Side-chain swaps in a nanobody designed against the arsenical resistance operon repressor

The target was the arsenical resistance operon repressor of Escherichia coli: MLQLTPLQLFKNLSDETRLGIVLLLREMGELCVCDLCMALDQSQPKISRHLAMLRESGILLDRKQGKWVHYRLSPHIPSWAAQIIEQAWLSQQDDVQVIARKLASVNCSGSSKAVCI

The starting nanobody, numbered sequentially along its chain, was: EVQLVESGGGLVQPGGSLRLSCAASGFIGFIKSMGWFRQAPGQEREFVALIKIKDGSTDYSDSARGRFTISRDNAKNTVYLQMNSLKPEDTGVYFCAASLVRDTRSAELYDYWGQGTQVTVSS

Predicted starting complex, target first:
Amino acid sequence: MLQLTPLQLFKNLSDETRLGIVLLLREMGELCVCDLCMALDQSQPKISRHLAMLRESGILLDRKQGKWVHYRLSPHIPSWAAQIIEQAWLSQQDDVQVIARKLASVNCSGSSKAVCI
Amino acid sequence: EVQLVESGGGLVQPGGSLRLSCAASGFIGFIKSMGWFRQAPGQEREFVALIKIKDGSTDYSDSARGRFTISRDNAKNTVYLQMNSLKPEDTGVYFCAASLVRDTRSAELYDYWGQGTQVTVSS
């Protein structure tokens, strides 16, 4: 089994966009690409590239829900890596929660995945 | 990785009570909800109860509402299911589960599962 190394984790998280993706997913659990584009004010091609890098490293999983692809933190992340992500999230918690509140107020209700624009 | 261990199952008469426990170990900081599911032989796993970690709010299946109570002891990282007024229909293997994604009745969104504890309600 391929294991996530500290070098791979830190390389992935040393990018502002990838760090933002990971912290938002820690906060909200699961998001689609358009949520992340909106929250991080980045283009879809850029966000999709970063999501692919995070998925290939084992940090994220994707799943299809209808015609949309959703991303989440992998449940198989080693405990040491999860704790690093948690501490990073704690250091940025106020900023992340502001973004999360804005995203929740604009988009998603019970059928929110269908409105992912 | 999170590990969940259930305990408290057993044989009980109709009308009786049991208290199930689910101890969580490992890194639990990402968990959004914990819950209980049950499975009778030859049937699909069915939702029983959940508790949302952030605010402690709960949700119950129609068959559990009014008879079962889910609760959590944050200090011990343990979730309980108090089952009262048990019926033969409650017989099955009870599984503790945890979701990193959201509070949900859907078993497919639960990431960690215990091995289960048997509950048998019979005269």
């Amino acid at each position: 089994m391929l294991q996530l190394t500290p070098l791979q984790l830190f390389k992935n998280l040393s990018d502002e966009t990838r760090l933002g993706i990971v912290l938002l997913l820690r906060e909200m659990g699961e998001l689609c690409v358009c949520d992340l584009c909106m929250a991080l004010d980045q283009s879809q091609p850029k966000i999709s590239r970063h999501l692919a890098m995070l998925r290939e490293s084992g940090i994220l999983l994707d799943r299809k829900q209808g015609k949309w692809v959703h991303y989440r933190l992998s449940p198989h992340i080693p405990s040491w890596a999860a704790q690093i992500i948690e501490q990073a999230w704690l250091s940025q918690q106020d900023d992340v929660q502001v973004i999360a509140r804005k995203l929740a107020s604009v988009n998603c209700s019970g059928s929110s995945k269908a409105v992912c624009i | 990785e999170v590990q969940l261990v259930e305990s408290g199952g057993g044989l009980v008469q109709p009308g009786g009570s049991l208290r199930l426990s689910c101890a969580a170990s490992g890194f639990i900081g990402f968990i959004k909800s914990m819950g209980w599911f049950r499975q009778a032989p030859g049937q699909e796993r069915e939702f029983v109860a959940l508790i949302k970690i952030k605010d402690g709010s709960t949700d119950y299946s129609d068959s559990a509402r009014g008879r079962f109570t889910i609760s959590r002891d944050n200090a011990k990282n343990t979730v309980y299911l108090q089952m009262n007024s048990l019926k033969p229909e409650d017989t099955g293997v009870y599984f503790c589960a945890a979701s990193l994604v959201r509070d949900t009745r859907s078993a497919e969104l639960y990431d960690y599962w215990g091995q289960g504890t048997q509950v048998t309600v019979s005269s």

All structures and binding effects described here came from computation rather than measurement.

The first candidate, Phe27His/Lys32Asp/Tyr112Ile, ranked lower than the starting design, which remained the parent (the best design so far). It altered an aromatic ring and reversed a charge in CDR1, and removed a ring from CDR3. Neither design could be placed reliably on the target, so no contact explained the decline.

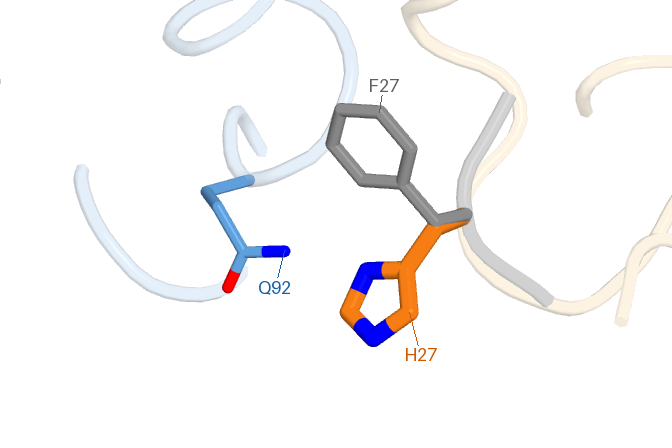
Phe27His near target Gln92, with the old binder laid onto the new pose, the old side chain gray, the new one orange and target residues blue. Throughout, dashed lines are the polar contacts of just the one model drawn; the discussion ignores those that don't recur across predictions.

Lys32Trp/Leu109Trp was predicted to be harmful. Large aromatic groups in CDR1 and CDR3 left the binding mode unresolved, and the effects of the two swaps could not be separated.

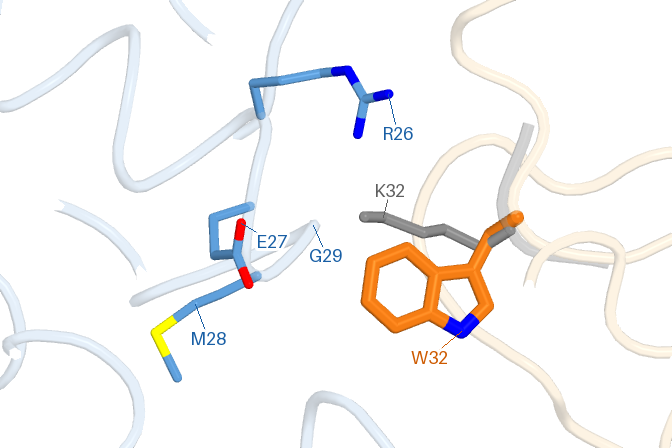
Lys32Trp beside target Arg26, Glu27, Met28 and Gly29.

With Phe30Ile/Leu100Trp, predicted binding was weaker. CDR1 exchanged a ring for a branched aliphatic side chain and CDR3 did the reverse, again without yielding a trustworthy interface to interpret.

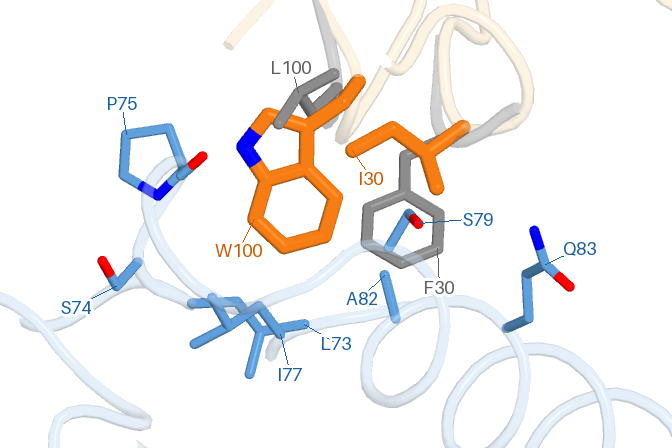
Phe30Ile/Leu100Trp near target Leu73, Pro75, Ile77 and Ala82, with the old binder laid onto the new pose.

The single swap Lys32His ranked slightly higher and gave the new parent. The nanobody now adopted a defined pose, although His32 in CDR1 made no persistent contact with the target. Removing a positive charge may have helped, but no direct interaction accounted for the small gain.

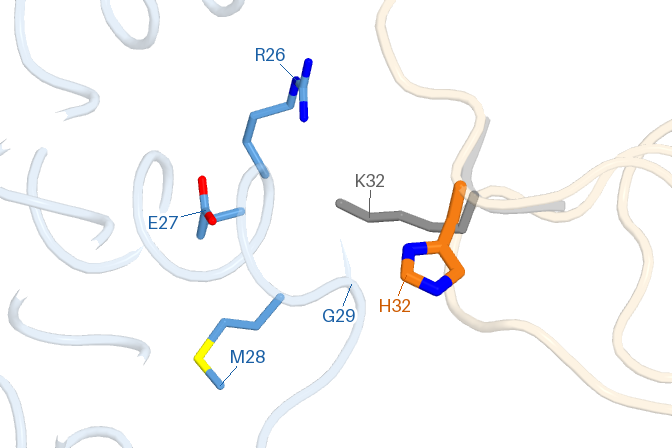
Lys32His with target Arg26, Glu27, Met28 and Gly29.

Lys54Gln/Tyr112Met was inferior by the score. In the parent, Lys54 of CDR2 formed a salt bridge with target Glu27, while Tyr112 of CDR3 lay against target Pro75 and hydrogen-bonded to its backbone. Glutamine lacks the charge, and methionine both the ring and the hydroxyl. Either loss could have mattered, and the candidate's placement became uncertain.

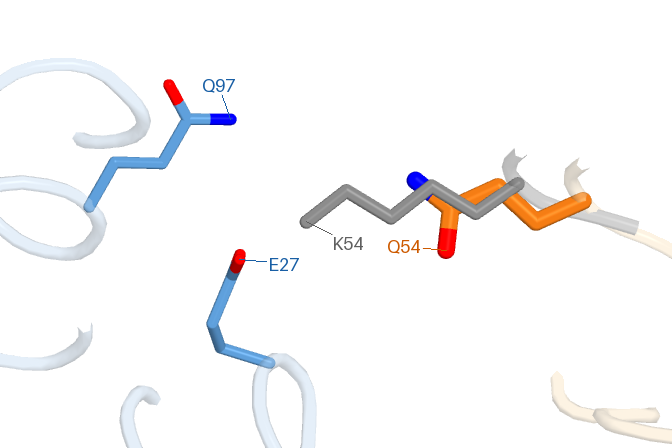
Lys54Gln with target Glu27 and Gln97.

Phe30Met ranked about level with the parent and was not retained. The CDR1 phenylalanine had rested in a largely hydrophobic patch formed by target Arg26, Leu73, Ala82 and Ile85. Flexible, nonpolar methionine could plausibly fill similar space, though its pose was too doubtful to confirm this.

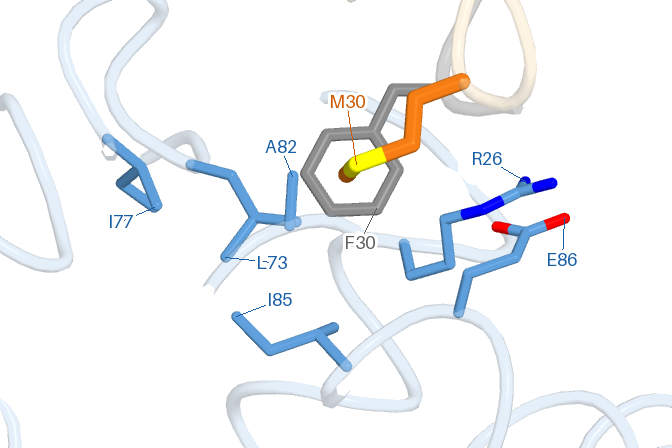
Phe30Met among target Arg26, Leu73, Ala82 and Ile85.

Val101Leu, in CDR3, weakened predicted binding. Valine had fitted against target Gly29, Glu30 and Arg72, whereas the leucine candidate had no dependable pose. Since both residues are hydrophobic, the result suggested sensitivity to shape.

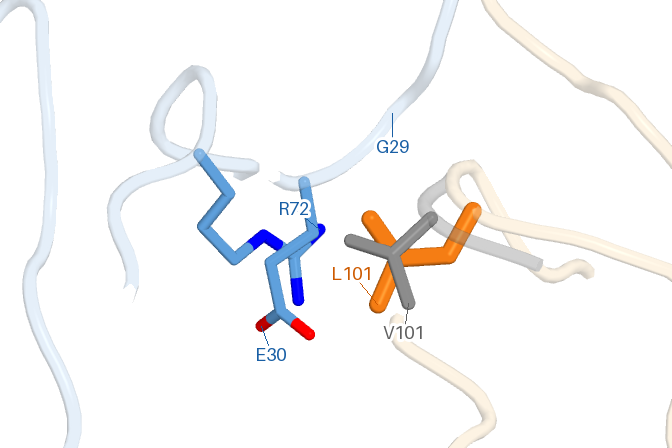
Val101Leu beside target Gly29, Glu30 and Arg72.

The candidate Phe27Thr/Val101Asp ranked far lower. Threonine removed the CDR1 ring that had covered target Ala82, Gln83 and Glu86 on a helix, and aspartate put a negative charge where valine had touched target Glu30. Lost packing and charge repulsion were both plausible causes, but the new complex was too uncertain to distinguish them.

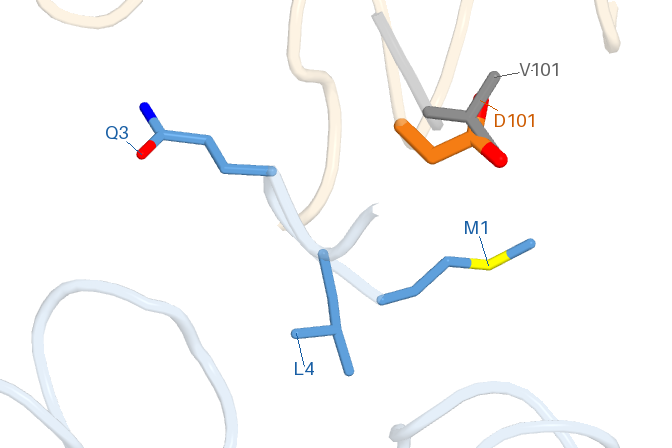
Val101Asp with target Met1, Gln3 and Leu4, with the old binder laid onto the new pose.

Gly29Ser was predicted to be slightly harmful. This CDR1 glycine had hydrogen-bonded through its backbone to target Arg26. Adding a side chain may have disturbed the loop conformation behind that bond, although no reliable pose was available to check.

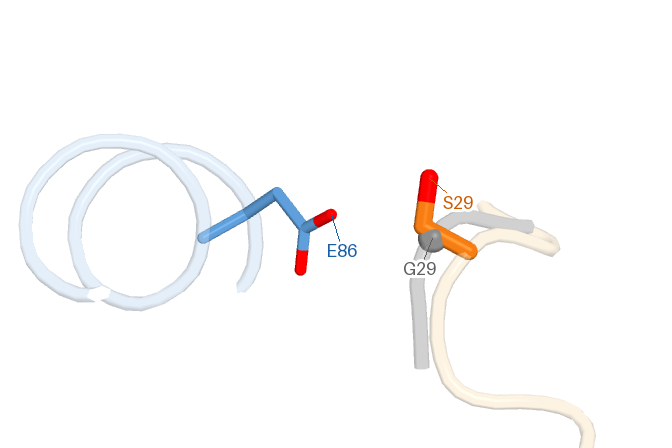
Gly29Ser near target Glu86.

Predicted binding was far stronger with Lys54Ala/Arg102Pro, which became the parent. Ala54 gave up the salt bridge to target Glu27 and made no lasting contact. In CDR3, Arg102 had paired with target Glu30 but also sat near the like-charged target Arg63; proline instead nestled against target Gly29. Elsewhere, binder His32 gained hydrogen bonds to the backbone of target Arg26 and Glu27, and binder Leu100 reached target Leu73. Relief of repulsion and a stiffer CDR3 may have allowed a closer fit that outweighed the lost salt bridges, though neither swap was tested alone.

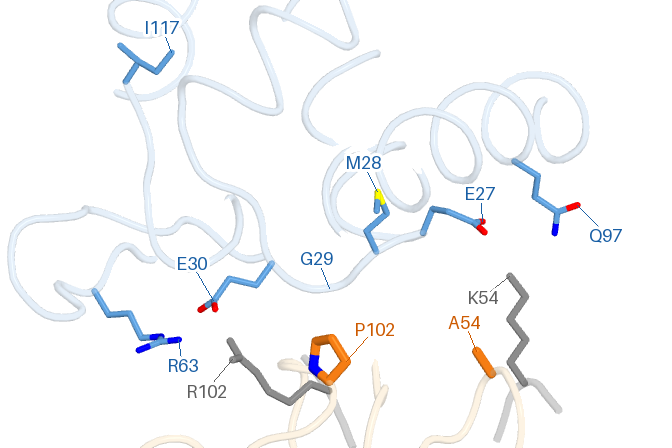
Lys54Ala/Arg102Pro with target Glu27, Gly29, Glu30 and Arg63.

The reversion His32Lys ranked lower than this parent. Histidine had hydrogen-bonded to the backbone of target Arg26, Glu27 and Gly29, at the end of a helix, while touching Met28 and Gly29. Lysine lost the Gly29 hydrogen bond and the Met28 contact, and brought its positive charge near target Arg26. Binder Val101 and Pro102 also parted from target Arg72 and Gly29, respectively. A compact, mostly neutral ring apparently suited this site better than a long cation.

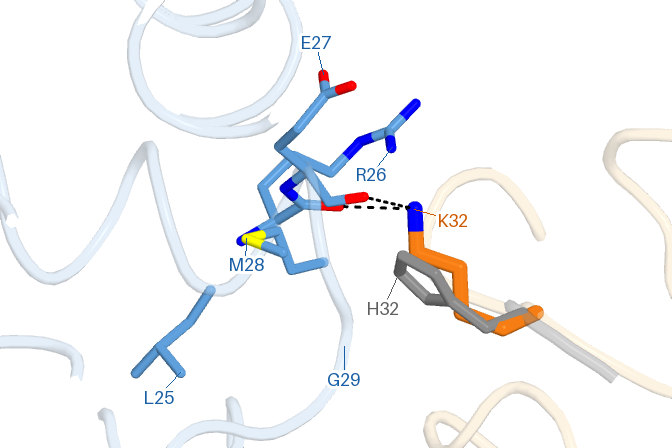
His32Lys beside target Arg26, Glu27, Met28 and Gly29.

Ala54Lys/Leu100Asn was superior by the score and was carried forward. Lys54 restored the salt bridge with target Glu27. In CDR3, Asn100 exchanged leucine's packing against target Leu73 and Pro75 for a hydrogen bond to the Leu73 backbone, a role well suited to an amide. Either polar contact could have supplied the gain.

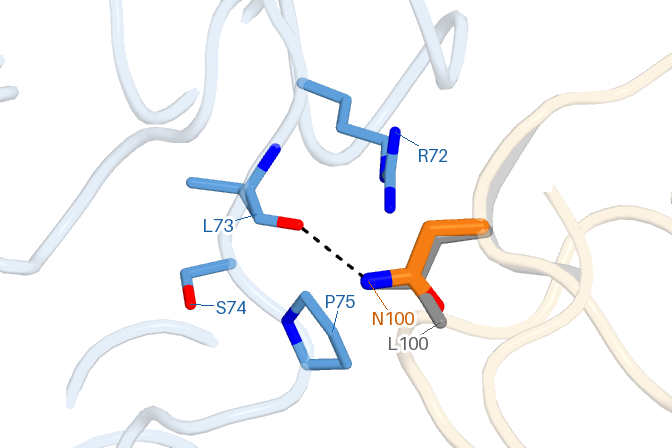
Leu100Asn with target Arg72, Leu73, Ser74 and Pro75.

Val101Leu, tried on this new parent, was again predicted to be harmful. Leucine kept valine's contacts with target Glu30 and Arg72, and binder Asn100 gained packing and a hydrogen bond with that arginine. However, binder His32 lost its contact with target Met28 and its bond to the target Gly29 backbone, and binder Pro102 left the same glycine. The longer side chain seemed to shift neighbouring contacts while preserving its own.

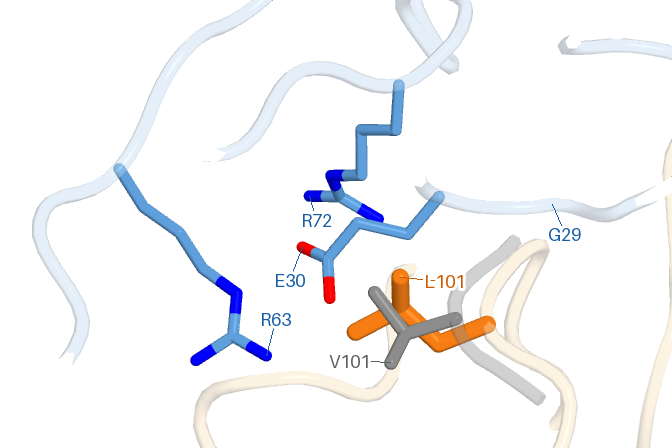
Val101Leu among target Gly29, Glu30, Arg63 and Arg72.

Leu109Glu left predicted binding essentially unchanged, and the parent was kept. Like leucine, the CDR3 glutamate leaned on target Arg63, and it added salt bridges to target Arg63 and Arg72. These were perhaps offset by its proximity to the negative target Glu30 and by loss of the hydrogen bond from binder Tyr112 to target Pro75.

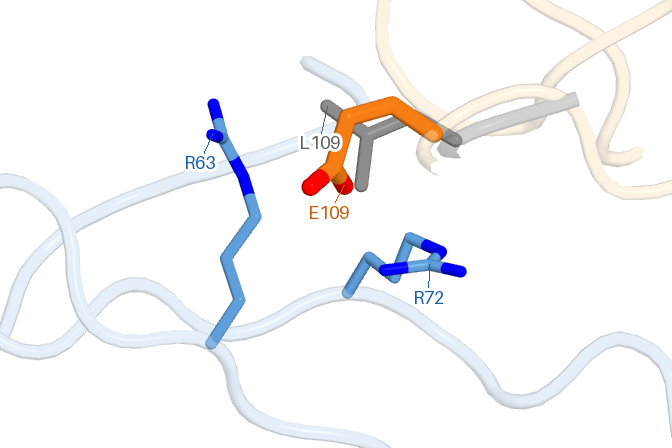
Leu109Glu with target Arg63 and Arg72.

Phe27Tyr/Val101Lys/Pro102Phe was far inferior by the score, and its position on the target was unresolved. It added a hydroxyl to the ring that had faced target Ala82, Gln83 and Glu86, a positive charge where valine had met target Arg72, and bulk where proline had met target Gly29. Any of these could have spoiled a close fit.

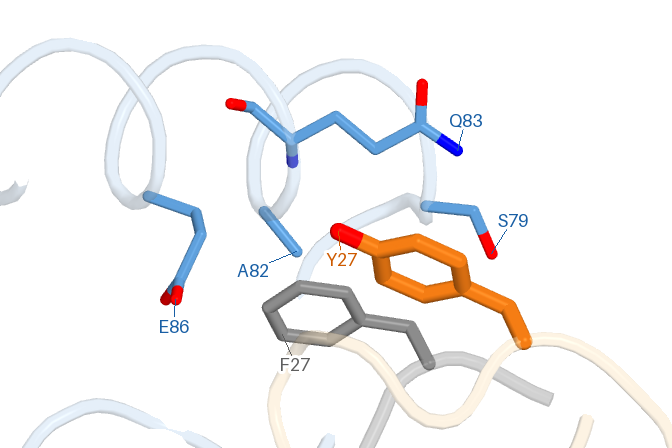
Phe27Tyr beside target Ser79, Ala82, Gln83 and Glu86.

With Phe27Asn/Pro102Asp/Leu109Gln, predicted binding was much weaker. Polar groups replaced the nonpolar side chains that had contacted the target's Ala82 helix, Gly29 and Arg63, respectively, and no credible pose remained. Lost packing was a likely cause, though no single swap could be blamed.

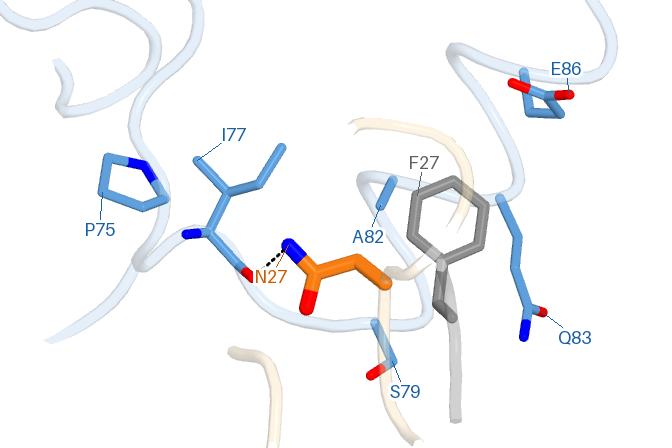
Phe27Asn near target Ala82, Gln83 and Glu86.

Met34Val/Val101Ile/Ser106Asp ranked higher and was adopted. Ile101 kept the contacts with target Glu30 and Arg72 and extended to target Arg63, although binder Asp111 lost a salt bridge to target Arg72. Unlike leucine, isoleucine shares valine's branching at the beta carbon, so it may have added surface without disturbing the fit. Val34 in CDR1 and Asp106 in CDR3, like their predecessors, made no consistent target contact, but indirect contributions could not be excluded.

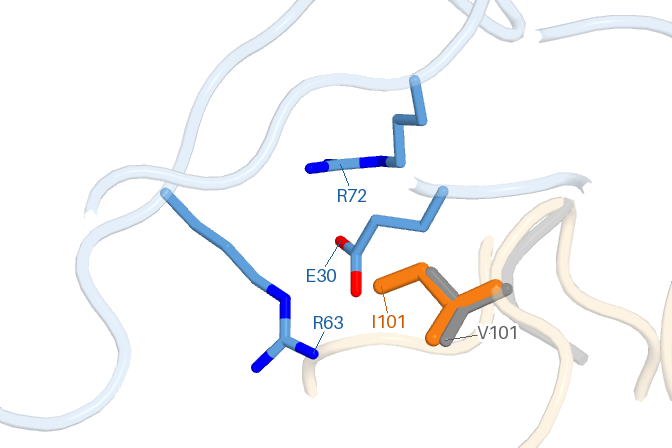
Val101Ile with target Glu30, Arg63 and Arg72.

This candidate was the best overall and ranked far higher than the start, from which it differed by Lys32His/Met34Val/Leu100Asn/Val101Ile/Arg102Pro/Ser106Asp. Its sequence was: EVQLVESGGGLVQPGGSLRLSCAASGFIGFIHSVGWFRQAPGQEREFVALIKIKDGSTDYSDSARGRFTISRDNAKNTVYLQMNSLKPEDTGVYFCAASNIPDTRDAELYDYWGQGTQVTVSS

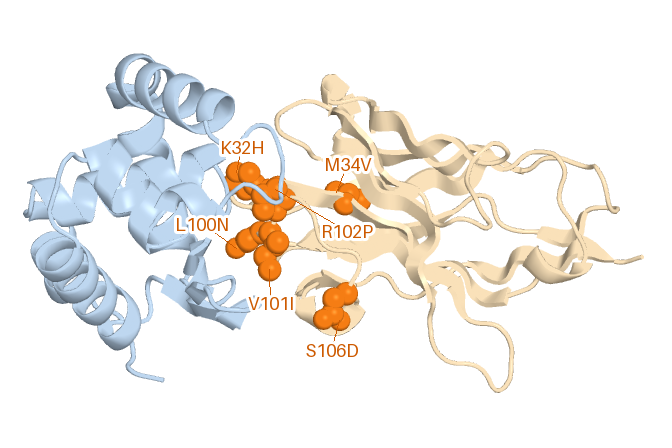
The final complex, with the target pale blue, the binder pale orange and side chains differing from the start as orange spheres.

Taken together, the predictions favored close packing and hydrogen bonds to the target backbone. In CDR1, this meant Phe27 on the target helix bearing Ala82, a small Gly29, a hydrophobic residue at position 30 against target Leu73 and Ile85, and His32 at the target backbone from Arg26 to Gly29. In CDR2, Lys54 paired with target Glu27, although a large gain had been possible without it. In CDR3, the preferred combination was Asn100 at the target Leu73 backbone, beta-branched valine or isoleucine at 101, Pro102 against target Gly29, leucine or glutamate at 109 against target Arg63, and Asp111 and Tyr112 at target Pro75. The predictions disfavored lysine at binder position 32, leucine at 101 and, mildly, serine at 29. On the evidence of combined swaps only, they also disfavored small polar residues at 27, either charge at 101, and phenylalanine or aspartate at 102. Extra salt bridges offered no assured benefit around target Glu30, Arg63 and Arg72, where a charge drawn to one residue could be repelled by its neighbour.